An antibody Fv against 3-oxoadipate enol-lactonase/4-carboxymuconolactone decarboxylase

The starting design is an antibody Fv that sits on a largely helical surface of 3-oxoadipate enol-lactonase/4-carboxymuconolactone decarboxylase from Actinomycetota, mainly through its heavy chain. All structures and changes in binding described here are computed predictions, and none has been checked by experiment.

The target sequence, which may be one domain of the enzyme: MTRPDGEGLTDQERYDQGMTVRREVLSDAHVDRAIAGTTPLTADFQDFITRVAWGDVWSRPGLDRRSRSVAVLTALIALEHHEELAMHLRAALRNGLTVDEVREVILQSAVYCGVPAANTAFRIAAEVYADAP

The starting design, numbered sequentially along each chain: VH: QVQLVQSGAEVKKPGSSVKVSCKASGGSSSNSRISWVRQAPGQGLEYLGEVFVFFNEANYNKKFKGRVTITADKSTSTAYMELSSLRSEDTAVYYCAREQKPTLGEPESSYYWGQGTMVTVSS VL: DVVMTQSPLSLPVTLGQPASISCRSSQSFSSSSLRSLINWFQQRPGQSPRRLIYKMSNRASGVPDRFSGSGSGTDFTLKISRVEAEDVGVYYCMQDIQLTITFGQGTKLEIK

CDR-H2 supplies most of the contact. Heavy-chain F52 lies against target L93 and R94, while heavy-chain F54 and F55 cover a patch around target L93 and Y129. Heavy-chain E57 forms salt bridges with target R90 and R94. The light chain contributes little beyond L99, which rests on target R23 and E24. Each step mutates the best design so far, called the template, and is compared with it.

The first step combines heavy-chain F52→L + light-chain L99→G, and the modelled interface is about unchanged. Leucine keeps the phenylalanine's contacts with target L93 and R94, while glycine gives up the packing on target R23 and E24. Heavy-chain S30 and R33 gain hydrogen bonds to the target backbone. The mutations could each be neutral or could offset one another, and the pair is not kept.

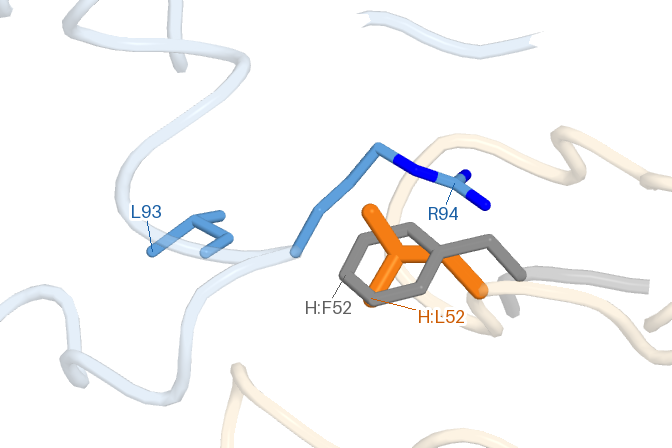
Heavy-chain F52→L, with the old side chain in gray, the new one in orange, and target L93 and R94 in blue. In every panel, a dashed line is a polar contact in that particular model; the text follows the consensus of the predictions, so the two can differ.

Light-chain S28→Q, in CDR-L1, leaves the modelled interface much as it was. Neither side chain makes a lasting contact with the target, so the longer amide apparently finds no partner. The template keeps serine.

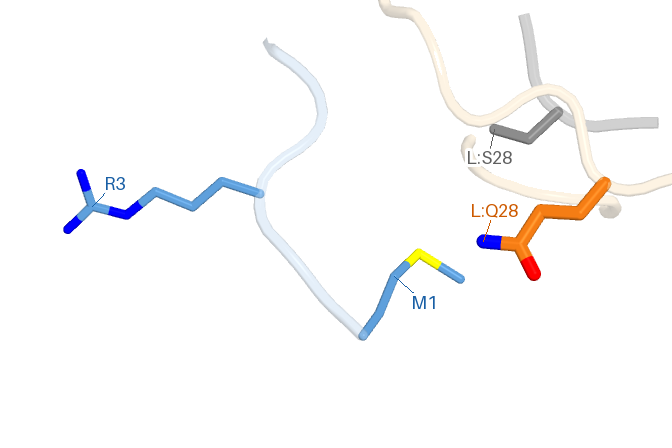
Light-chain S28→Q with target M1 and R3.

With heavy-chain F52→V, the modelled interface deteriorates sharply. The Fv can no longer be placed with confidence, so there are no new contacts to read. Valine is short and branches at its beta carbon, and it probably cannot reach across target L93 and R94 as phenylalanine and leucine do. Phenylalanine stays.

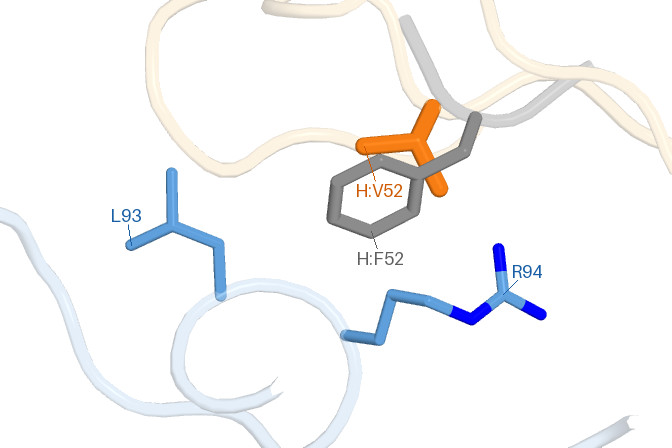
Heavy-chain F52→V with target L93 and R94.

Heavy-chain E57→Q causes a large deterioration in the modelled interface and is dropped. Glutamine has nearly the shape of glutamate but lacks the charge that pairs with target R90 and R94. No reliable pose emerges, which suggests that those salt bridges help position the whole Fv.

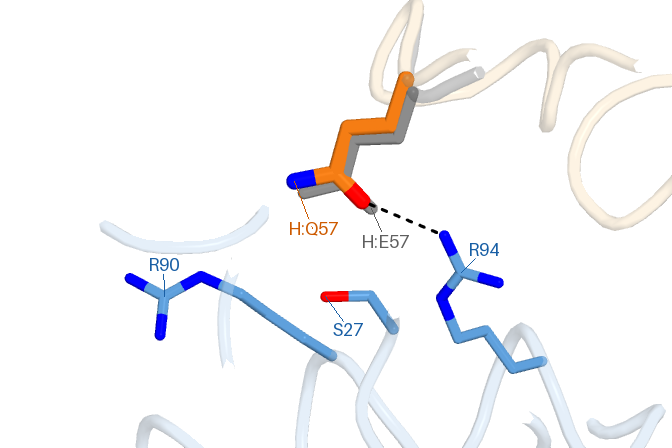
Heavy-chain E57→Q with target S27, R90 and R94.

Next comes heavy-chain L104→E, in CDR-H3, and the modelled interface improves. Leucine only grazes target R66 and E101, and glutamate only grazes R66. Nearby, heavy-chain F55 trades contact with target A132 for V128. An acid may suit the neighbourhood of an arginine, but the contacts do not clearly explain the gain. The mutation enters the template.

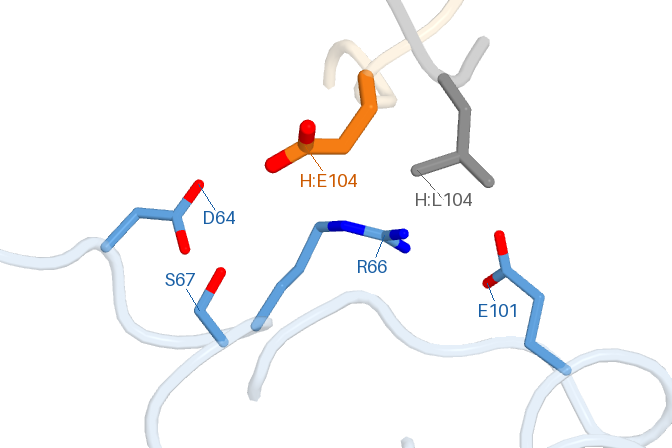
Heavy-chain L104→E with target D64, R66, S67 and E101.

Light-chain S33→Y, in CDR-L1, improves the modelled interface and is carried forward. Serine merely brushes target S59 and P61. With tyrosine the pose shifts: the residue lies against target Q17, T20 and V21 and hydrogen-bonds to E24 and R65. Heavy-chain N59 also gains a hydrogen bond to target D28. Tyrosine offers a broad ring with a polar tip, which plausibly suits this partly nonpolar, partly polar helix face.

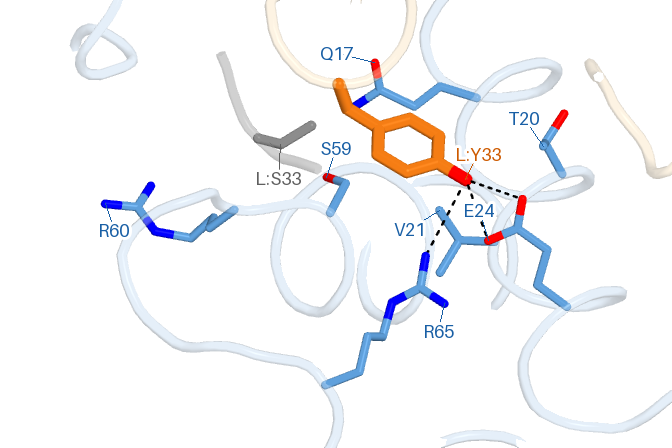
Light-chain S33→Y with target Q17, T20, V21, E24 and R65.

Light-chain L99→G now comes alone, and the modelled interface improves, so glycine joins the template. This CDR-L3 position loses its packing on target R23 and E24, and light-chain Y33 loses its hydrogen bond to target R65. Lost contacts do not account for a gain. Perhaps the shifted pose benefits from less bulk or a more flexible loop.

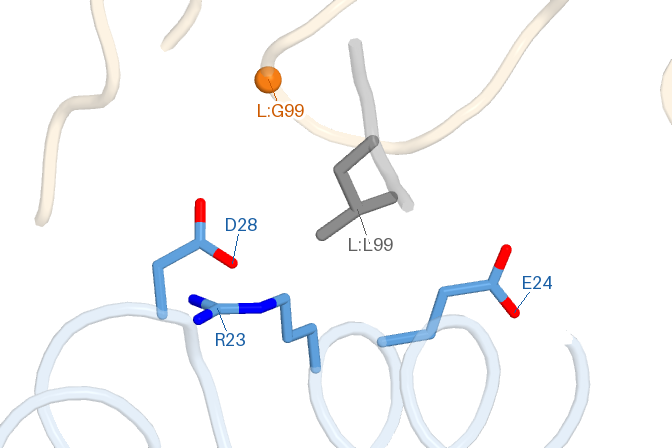
Light-chain L99→G with target R23, E24 and D28.

Heavy-chain S110→L + light-chain L37→K brings an improvement in the modelled interface, and both are kept. Heavy-chain position 110, in CDR-H3, has no stable target contact before or after. In CDR-L1, a leucine that skims target T20 and E24 becomes a lysine that forms a salt bridge with E24. Elsewhere, heavy-chain P102 meets target R66 and light-chain S30 meets target E13, although heavy-chain N31 loses its hydrogen bond to target G96 and heavy-chain E50 approaches the like-charged target D28. The salt bridge is an appealing explanation, but neither mutation is tested alone.

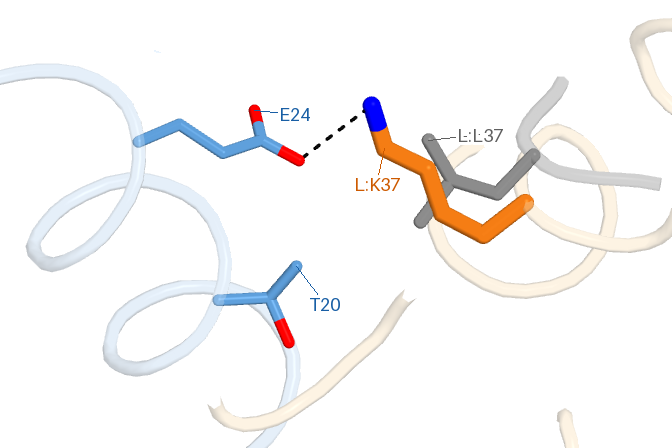
Light-chain L37→K with target T20 and E24.

After heavy-chain F55→L, the modelled interface deteriorates greatly. Phenylalanine spans target R90, L93, V128 and Y129, whereas leucine holds only R90. A new hydrogen bond from heavy-chain K74 to the backbone of target Y129 does not compensate. The site seems to need the breadth of a ring as well as hydrophobicity, and the template stands.

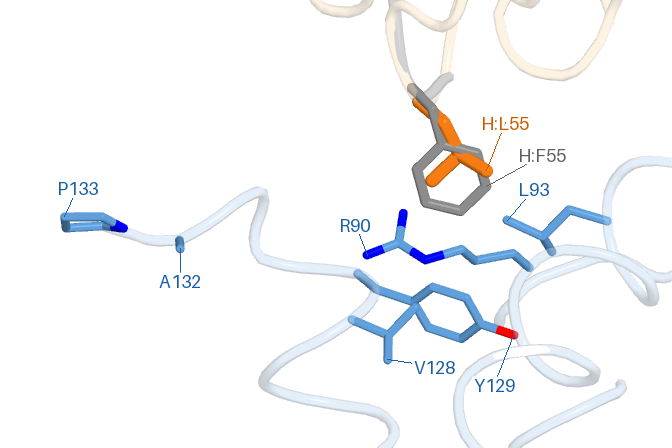
Heavy-chain F55→L with target R90, L93, V128 and Y129.

Heavy-chain E108→R makes no appreciable difference to the modelled interface and is set aside. This CDR-H3 position has no persistent target contact with either side chain, which is probably why even a charge reversal is tolerated.

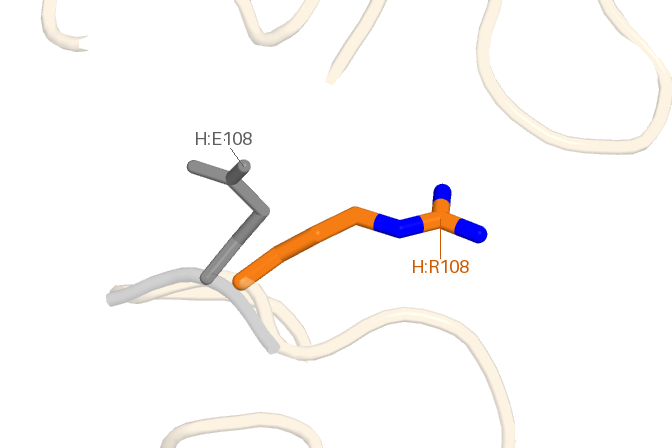
Heavy-chain E108→R, with no target residue near enough to be drawn.

With heavy-chain N59→V, in CDR-H2, the modelled interface holds steady. Valine still touches target D28 but cannot make asparagine's hydrogen bond, and heavy-chain E50 is no longer close to that aspartate. The lost bond and the eased repulsion may cancel. Asparagine remains.

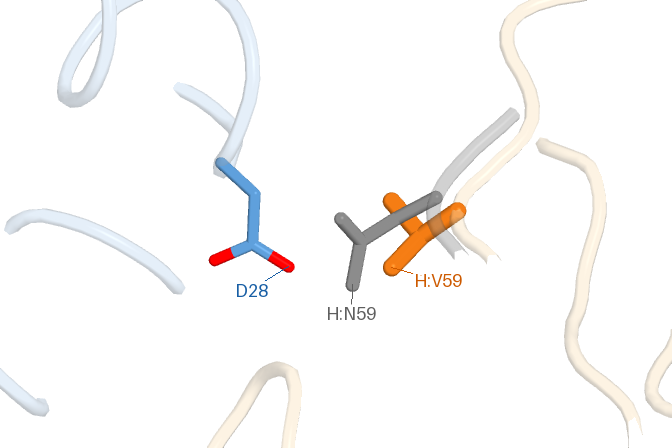
Heavy-chain N59→V with target D28.

Light-chain S32→Y, in CDR-L1, leaves the modelled interface about level and is not adopted. Tyrosine rests against target D5, which serine hardly reaches. That residue lies in a loop near the target's N terminus, where added contact may be worth less than on the helix met by light-chain Y33.

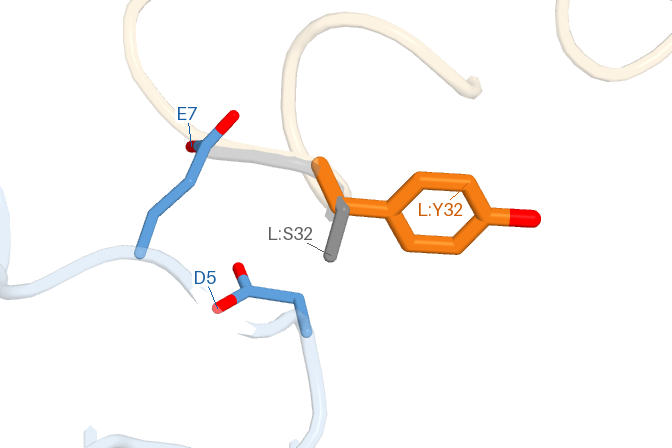
Light-chain S32→Y with target D5 and E7.

Heavy-chain F55→I makes the modelled interface deteriorate severely. Like leucine, isoleucine keeps target R90 and loses L93, V128 and Y129. Farther off, heavy-chain N59 loses its hydrogen bond to target D28 and light-chain Y33 leaves target T20. The ring may therefore help seat both chains, and it stays.

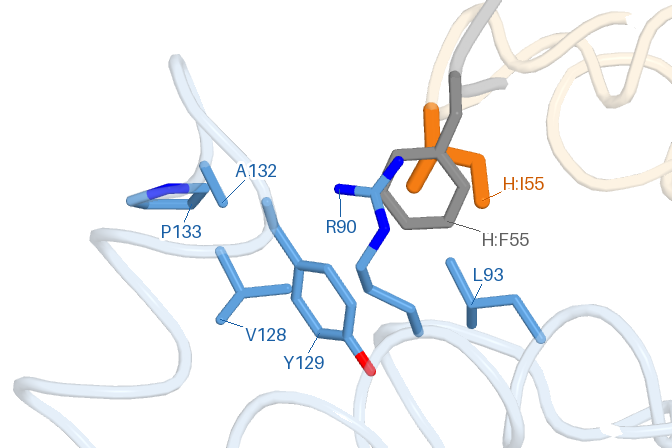
Heavy-chain F55→I with target R90, L93, V128 and Y129.

The step to heavy-chain F52→I brings a steep deterioration in the modelled interface and is discarded. Isoleucine touches target R94 but misses L93, and heavy-chain E57 loses its salt bridge to target R94. Leucine, which is the same size, keeps both packing contacts in the first step, so the likely trouble is the beta-branched shape shared by isoleucine and valine.

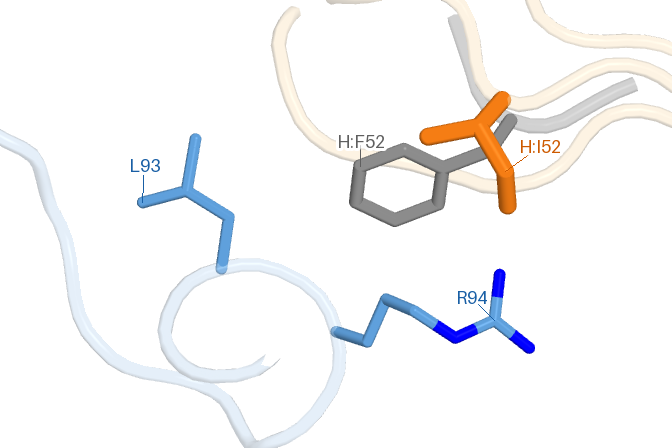
Heavy-chain F52→I with target L93 and R94.

Under heavy-chain F55→M + light-chain I97→L, the modelled interface deteriorates heavily, and neither is kept. Methionine touches target R90 and A132 but gives up L93, V128 and Y129. In CDR-L3, leucine settles against target T20, which isoleucine only skims. Losing the ring is the likelier cause, given the other replacements at that position, though this step cannot separate the two.

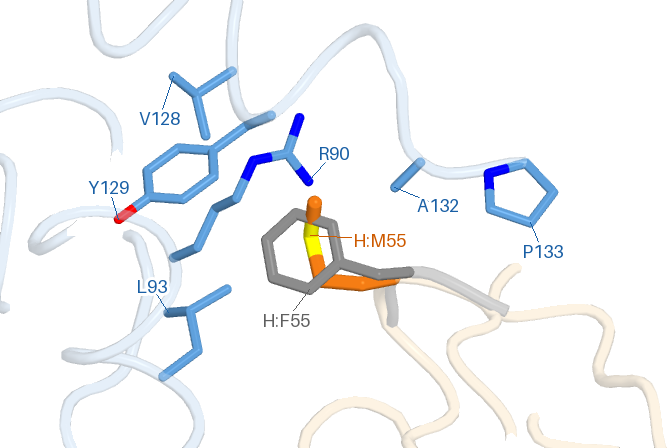
Heavy-chain F55→M with target R90, L93, V128, Y129 and A132.

With heavy-chain E57→A, the modelled interface deteriorates by a wide margin, and the template is retained. Glutamate lies against target A29 and bridges to R90 and R94, whereas the alanine variant yields no dependable pose. Since glutamine also fares badly, negative charge appears to be what matters.

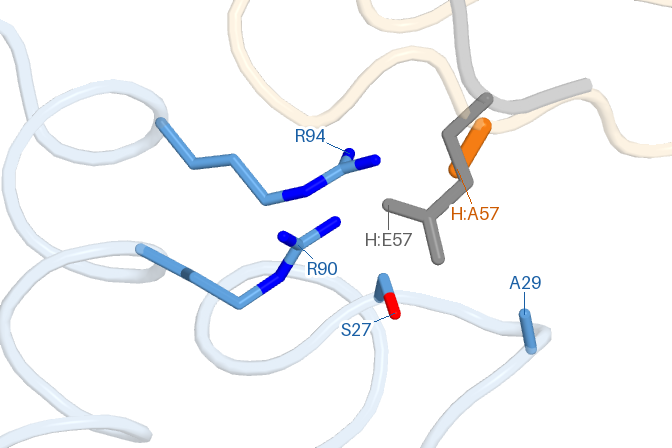
Heavy-chain E57→A, laid onto the template's pose, with target S27, A29, R90 and R94.

The best design overall carries heavy-chain L104→E + S110→L and light-chain S33→Y + L37→K + L99→G. Its modelled interface is greatly improved over the start and is predicted with confidence.

Its sequence: VH: QVQLVQSGAEVKKPGSSVKVSCKASGGSSSNSRISWVRQAPGQGLEYLGEVFVFFNEANYNKKFKGRVTITADKSTSTAYMELSSLRSEDTAVYYCAREQKPTEGEPESLYYWGQGTMVTVSS VL: DVVMTQSPLSLPVTLGQPASISCRSSQSFSSSYLRSKINWFQQRPGQSPRRLIYKMSNRASGVPDRFSGSGSGTDFTLKISRVEAEDVGVYYCMQDIQGTITFGQGTKLEIK

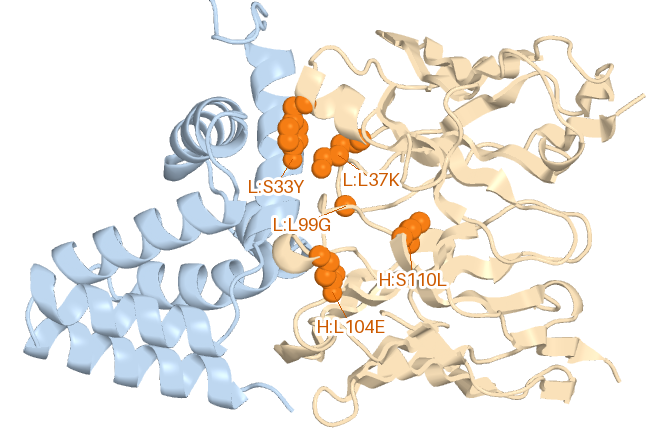
The whole final complex, with the target in pale blue, the binder in pale orange, and side chains that differ from the start as orange spheres.

The predictions favor a binder anchored by CDR-H2. Heavy-chain position 55 needs phenylalanine to span target R90, L93, V128 and Y129, and position 57 needs a negative charge facing target R90 and R94. Heavy-chain position 52 should reach both target L93 and R94, as phenylalanine does, with leucine a possible substitute. On the light chain, the predictions favor tyrosine at 33 against the target helix from Q17 to E24, and glycine at 99. They also favor heavy-chain E104 and, as a pair, heavy-chain L110 with light-chain K37, the latter facing target E24. The changes to avoid are beta-branched residues at heavy-chain 52, non-aromatic replacements at heavy-chain 55, and loss of the charge at heavy-chain 57.